# A nanobody against a predicted acetyltransferase from Bacillota

The target is a predicted acetyltransferase from Bacillota.

Target sequence, possibly a single domain: MIELKELSLDDKAKIYDMLHEIGPGENGFENRGYYVDNINFQDYLLGNIEMSKGVNLNPKLVPQTIYWLYMDNQPVGIGKIRDYLNCNLMISGGHIGYCIRPSKRGYGYGNTILLELLKKAKEKNITKVLITCRDYNIPSRKVIEKNGGKFQDINDHICRYWIDNL

Starting nanobody, numbered sequentially along the chain: QVQLVESGGGLVQAGGSLRLSCAASGFTVSDYVVYWYRQAPGKEREWVAAILRGGNFTEYADSVKGRFTISRDNAKNTVYLQMNSLKPEDTAVYYCYVKLKDRYWGQGTQVTVSA

A model of the two together, with the target as the first chain:
Amino acid sequence: MIELKELSLDDKAKIYDMLHEIGPGENGFENRGYYVDNINFQDYLLGNIEMSKGVNLNPKLVPQTIYWLYMDNQPVGIGKIRDYLNCNLMISGGHIGYCIRPSKRGYGYGNTILLELLKKAKEKNITKVLITCRDYNIPSRKVIEKNGGKFQDINDHICRYWIDNL
Amino acid sequence: QVQLVESGGGLVQAGGSLRLSCAASGFTVSDYVVYWYRQAPGKEREWVAAILRGGNFTEYADSVKGRFTISRDNAKNTVYLQMNSLKPEDTAVYYCYVKLKDRYWGQGTQVTVSA
């Protein structure tokens, strides 16, 4: 059973464990959850909820929502949707970022999480979606292209793709 | 000194309603996130609802979404939990909670929902 769940204050040890398995970041995906211990996990969840609603948000940032991909009630990945693009996100990051936890790679979940994130982005009226990845990240490029990503350019090892999310 | 005092608990039949109050002193409720938690006998304390600082943003546990409403009266420095369509599984001690520099819990108020 596939489920993309929005980050919530209900999130507990399974999510904490996944964030720590993922590590600090990989291939341009940043995981601030890696640095958070059990004592501060609730603050991490709250901070991301506030960010998703734009509450007291630094003007140089945009609202961002974190999602978890679950397969059979087990978290397998993290996704991010940014409500709009600023100058930095136009260069790197885009509207959607995602990462599959290392122990669950090789099962097609990258394609699964991107499909589910595109559905959520459509609900947010994001109909032209920017996705970026490192040029050497061939698996990610293939997933993006399979989902209708149209290549724009490569600059400083960062590929930009656009998806028509109508 | 920071203090949270819950009230409004009681015995109610399934399908009924209760309104809990959390009267706060020593801080301004609109400046902080205020939470409701509950603890049923023999179970771990679980999060129920939260009201975010400043605005009217609210968050709910899946088990209570659509039935419970958290709100705040800034003039009374009080947070409320309106509980509708109550079920026997809602039976618990309900606590309000805030994290300032330190963590503060109220004393709790008992809610009992009979079949």

Every structure and every effect on binding described here comes from computation, not measurement.

## CDR2 and its framework edge

Round 1 makes the change G54N in the nanobody's CDR2, and predicted binding is essentially unchanged. Neither glycine nor asparagine keeps a steady contact with the target, so the added amide appears to have no partner. The starting design remains the parent sequence, the best so far and the basis for the next change.

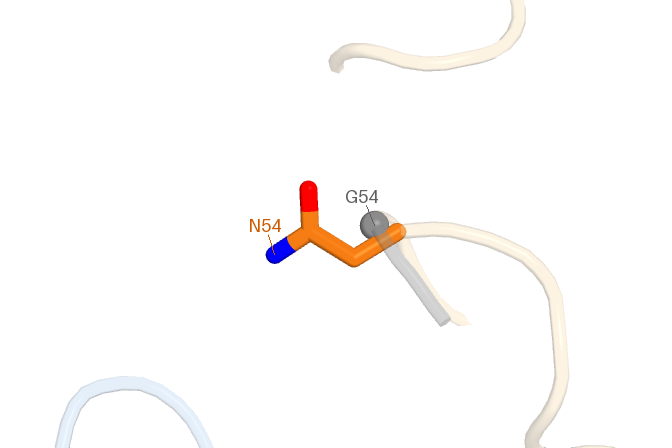
Close-up of G54N, with no target residue near enough to draw; close-ups show the old side chain in gray, the new one in orange and target residues in blue. These views use one predicted model apiece and draw its polar contacts as dashes; the text follows the consensus of the predictions, so the two can differ.

In round 2, E59L, at the far end of CDR2, is predicted to bind more tightly. The glutamate lies against target I49 and K53 and forms a salt bridge with that lysine. Leucine gives up the lysine, keeps I49 and reaches target L9. Elsewhere, binder Y37 loses its hydrogen bond to target Q42, and binder L52 eases away from target E50. Joining nonpolar side chains is plausibly worth more here than an ion pair that must compete with water. E59L enters the parent sequence.

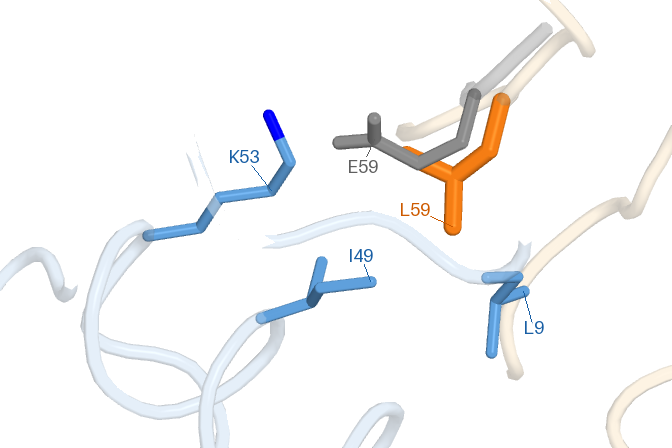
E59L with target L9, I49 and K53.

## CDR3 opposite target D43

Round 3 tries K99R in CDR3, which is predicted to bind about as tightly as the parent sequence. Lysine and arginine each form a salt bridge with target D43, suggesting that either positive group serves and that the broader guanidinium adds little. K99 stays.

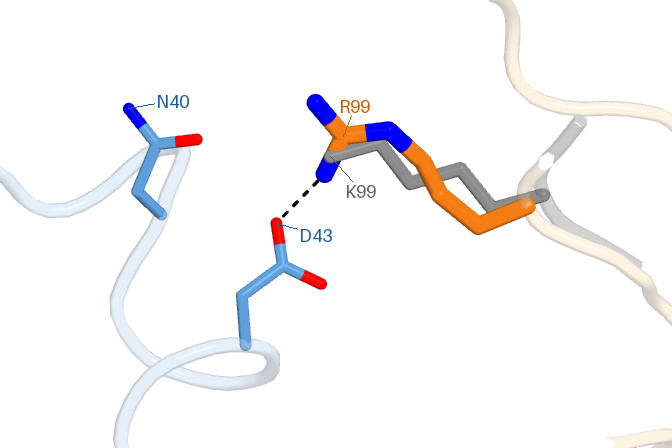
K99R with target N40 and D43.

## CDR1 and CDR2 along target L46 to N56

With L52V+R53F in CDR2, round 4 is predicted to bind far more weakly. In the parent sequence, L52 only grazes target L46, E50 and K53, while R53 forms a salt bridge with target E50. The variant cannot be placed reliably on the target, so its contacts are unknown. Phenylalanine cannot supply the salt bridge and valine has less reach than leucine, but their effects cannot be separated. Both changes are dropped.

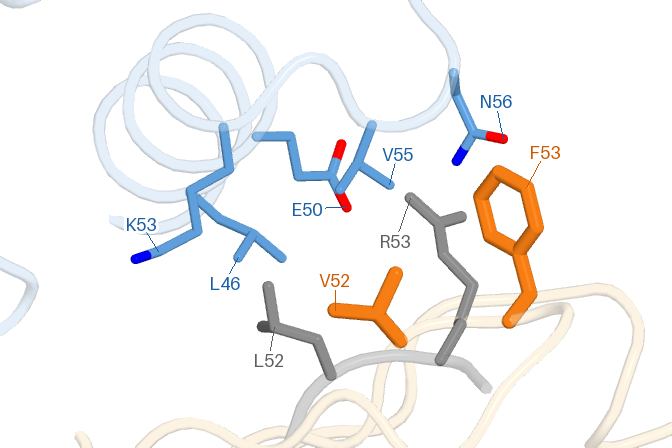
L52V+R53F with target L46, E50, K53, V55 and N56.

Round 5 introduces F57N, also in CDR2, and the nanobody is predicted to bind more weakly. The phenyl ring rests against target K53 and V55, whereas the small, polar asparagine scarcely reaches them. Binder Y37 regains its hydrogen bond to target Q42, but this apparently does not repay the lost nonpolar contact. The parent sequence stands.

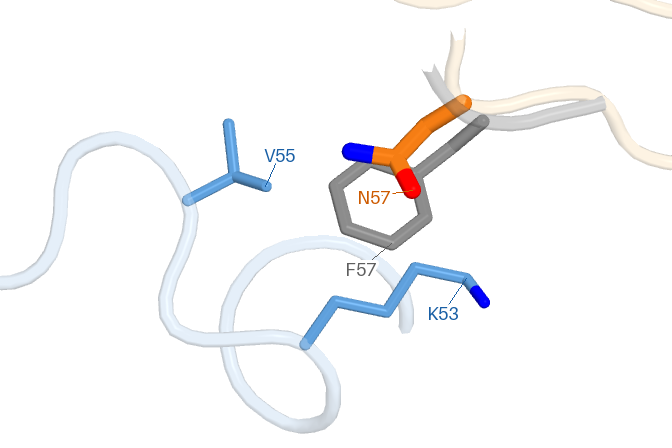
F57N with target K53 and V55.

Round 6 combines CDR1 and CDR2 changes in V33I+F57K, which is predicted to bind much more weakly. V33 had been sitting against target L46, and F57 against target K53 and V55; the variant has no dependable bound arrangement. Isoleucine may crowd the target helix, or the new lysine may be repelled by target K53. Neither explanation is isolated, and neither change is kept.

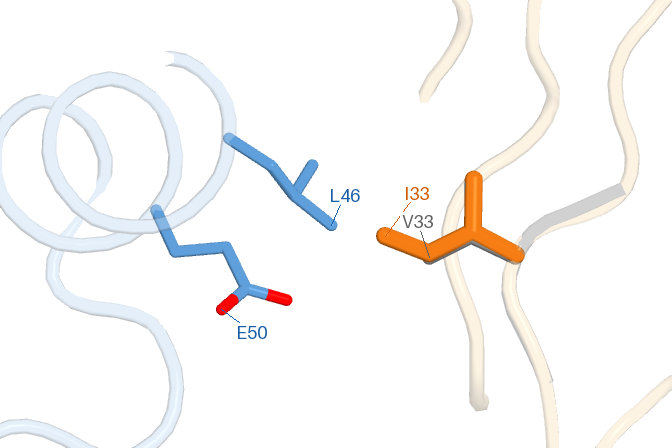
V33I with target L46 and E50, the variant superimposed on the earlier design's pose.

V33A, alone in round 7, is also predicted to bind far more weakly. Alanine removes the methyl branches with which valine meets target L46, and no trustworthy complex emerges. A likely reading is that it gives up this contact and offers no other interaction in exchange. The change is discarded.

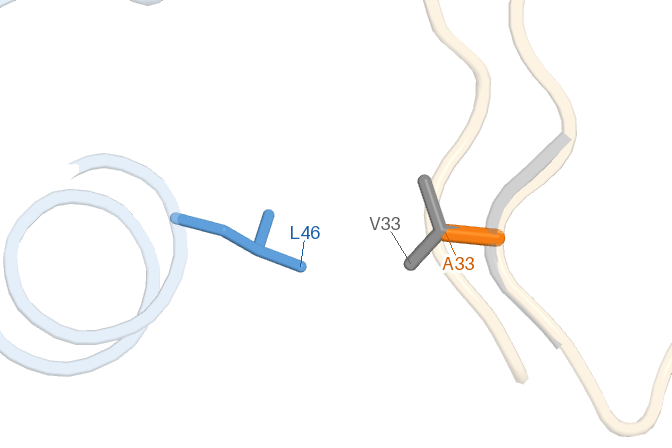
V33A with target L46, the variant superimposed on the earlier design's pose.

Round 8 makes L52W in CDR2, and much weaker binding is predicted. Leucine's light contact with target L46, E50 and K53 might suggest room to fill, yet the tryptophan variant finds no reliable position on the target. The rigid indole may simply be the wrong shape for this space. L52 is retained.

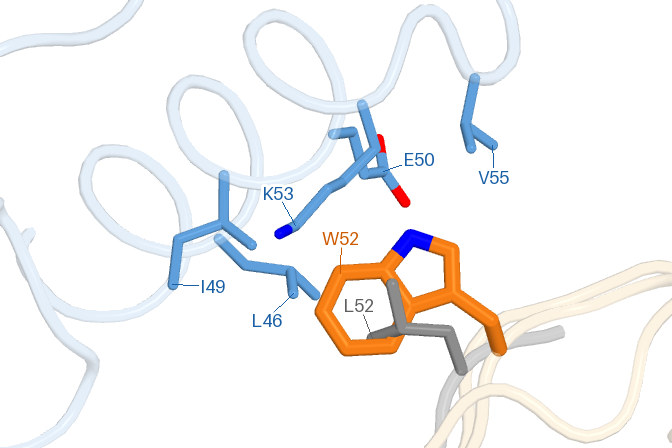
L52W with target L46, I49, E50, K53 and V55.

In round 9, Y35V+F57L, spanning CDR1 and CDR2, is predicted to bind more tightly. Y35 had lain against target L9, whereas V35 only brushes target L46. L57 keeps the contact with target K53 but lets go of target V55.

The gains appear at other binder residues: V33 now meets target E50, framework W47 forms a hydrogen bond to target D10, and R53 rests against target N56. Smaller side chains may let the surrounding surface settle more closely, although neither change can be credited alone. Both join E59L in the parent sequence.

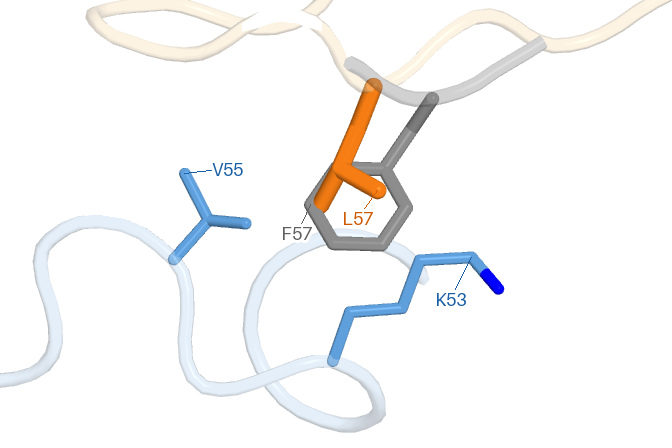
F57L with target K53 and V55.

## The target helix at D43 and E50

Round 10 places Y97M in CDR3, giving a design predicted to bind far more weakly. Y97 forms a hydrogen bond with target D43, and with methionine there the model gives no convincing complex. Methionine has neither a hydroxyl to donate to the carboxylate nor a rigid ring to position one, and either loss could matter. Y97 stays.

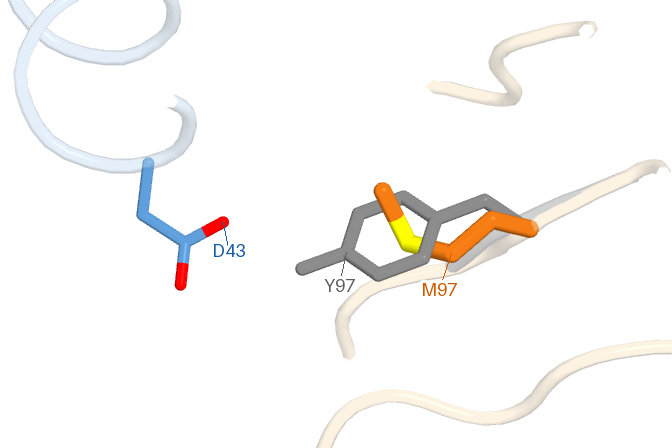
Y97M with target D43.

Round 11 makes V33S in CDR1, and the result is predicted to bind far more tightly. Valine had pressed against target L46 and E50; serine instead forms a hydrogen bond to E50. The gain comes despite the loss of a hydrogen bond between binder K99 and target N40.

A hydroxyl can replace some of the water that a carboxylate sheds on binding, which a methyl group cannot do. Alanine is similarly small but fared badly, albeit in an earlier parent sequence, so the hydroxyl is a likelier cause than size alone. V33S is carried forward.

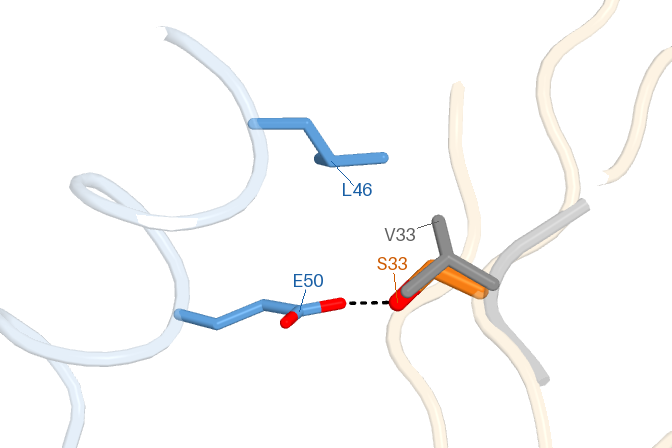
V33S with target L46 and E50.

L52M, the CDR2 change of round 12, is predicted to bind more weakly. By now L52 lies against target K53, and methionine trades that contact for target L46. Together with the tryptophan result, this suggests that the position depends on leucine's particular shape as well as its nonpolar character. The change is set aside.

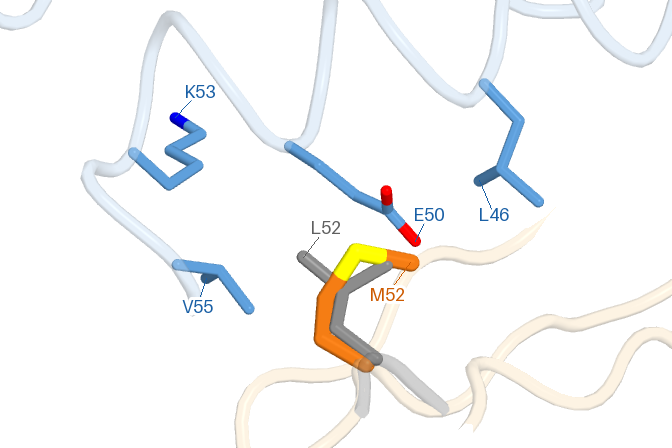
L52M with target L46, E50, K53 and V55.

For S33L+K99S in round 13, the prediction is much weaker binding. In CDR1, L33 lies against target L46 and E50 but cannot make serine's hydrogen bond. In CDR3, S99 forms a hydrogen bond to target D43 in place of lysine's salt bridge and close packing.

Binder V35 gains contact with target L46, and binder L52 with target E50 and V55, while W47 no longer packs against target D10. The added packing seems a poor exchange for well-matched partners to the target's acids, though each change's share is unknown. Neither is kept.

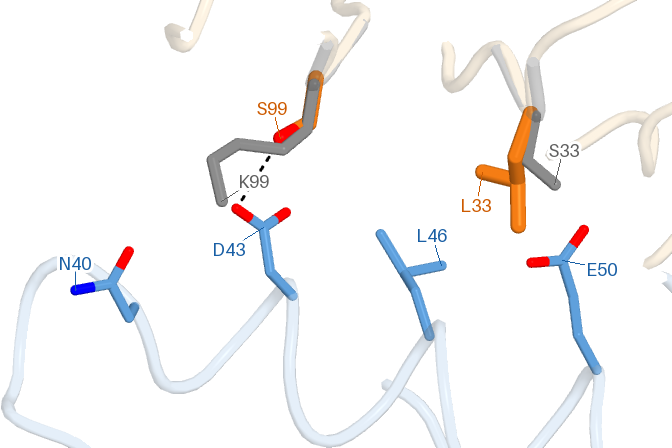
S33L+K99S with target N40, D43, L46 and E50.

## CDR3 along target I39 to D43

Round 14 tests Y97D, which is predicted to bind far more weakly. The hydrogen bond to target D43 disappears, and the aspartate holds no lasting contact. It is much shorter than tyrosine and carries the same charge as target D43, both probably unhelpful. Binder R103 also loses its hydrogen bond to target N40, and W47 its packing against target D10, although L52 gains contact with target V55. The parent sequence keeps Y97.

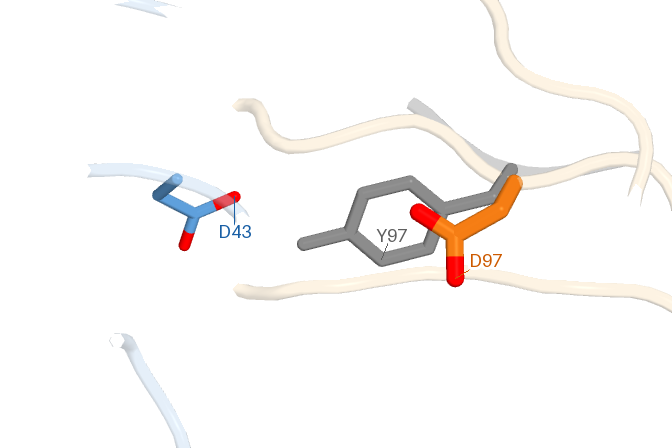
Y97D with target D43.

In round 15, R103A leaves the nanobody predicted to bind much more weakly. Arginine lies along target I39 and forms a hydrogen bond to target N40; alanine reaches neither. The bond from binder Y97 to target D43 is lost too, so R103 may help hold CDR3 in place. New contacts from binder V35 to target L46 and from Y37 to target Q42 do not appear to compensate, and R103 is retained.

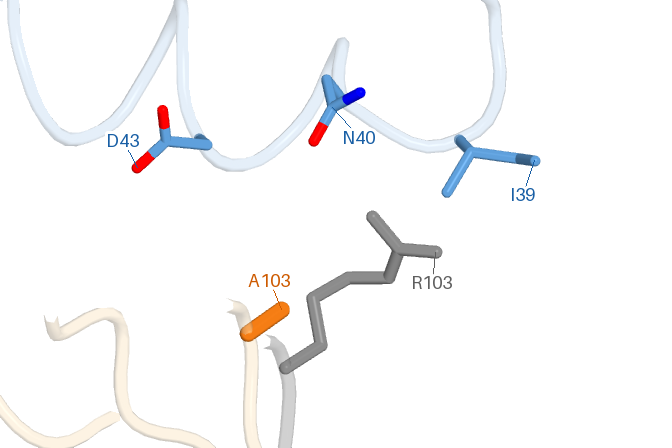
R103A with target I39, N40 and D43.

Round 16 brings Y97K+K99H, and the pair is predicted to bind more weakly. Despite its positive charge, K97 does not take over tyrosine's bond to target D43 or find another steady partner. H99 touches target Q42, D43 and L46 and forms a hydrogen bond to D43, but the salt bridge of K99 is gone. Poorer pairing with that aspartate is a reasonable explanation, to which either change could contribute. Both are dropped.

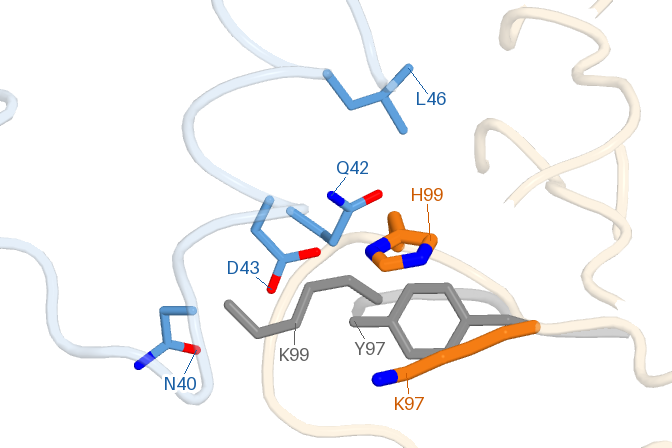
Y97K+K99H with target N40, Q42, D43 and L46.

## CDR2 beside target K53

With L52G in round 17, the nanobody is predicted to bind far more weakly. Glycine removes the side chain that rested on target K53, and the variant cannot be positioned with confidence. Lost packing and a more flexible CDR2 backbone are both plausible causes. Leucine remains.

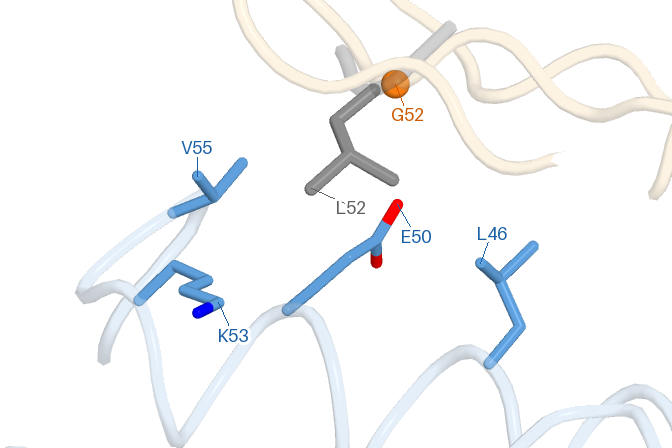
L52G with target L46, E50, K53 and V55.

## The interface as a whole

The best design is the parent sequence established in round 11, V33S+Y35V+F57L+E59L. It is predicted to bind far more tightly than the starting nanobody, and its interface is modelled with confidence.

Final sequence: QVQLVESGGGLVQAGGSLRLSCAASGFTVSDYSVVWYRQAPGKEREWVAAILRGGNLTLYADSVKGRFTISRDNAKNTVYLQMNSLKPEDTAVYYCYVKLKDRYWGQGTQVTVSA

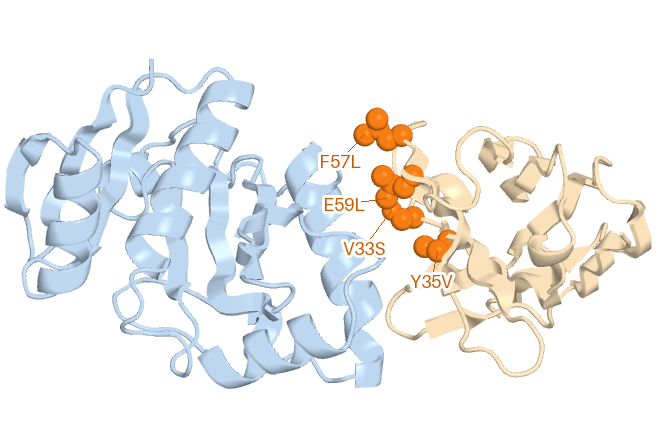
The whole final complex, with the target in pale blue, the binder in pale orange and the side chains that differ from the start as orange spheres.

The predictions favor a binder that gives the target's helical acids, D43 and E50, both a hydrogen-bond donor and a positive partner. Binder Y97 and K99 serve D43, with arginine about as good at position 99, while S33 and R53 serve E50. Binder R103 extends the interface to target I39 and N40. In the framework, W47 meets target L9 and D10 and Y37 bonds to target Q42, though neither position was varied.

Around these polar contacts, the predictions favor medium-sized nonpolar side chains: leucine at binder position 59 against target I49, and leucines at 52 and 57 against target K53, with L57 supported only in combination with V35. They argue against replacing Y97, shortening R103, putting alanine at 33 or a small polar residue at 57, and exchanging L52 for something bulkier, more flexible or much smaller. Extra packing is not expected to help when it costs the target's acids their partners.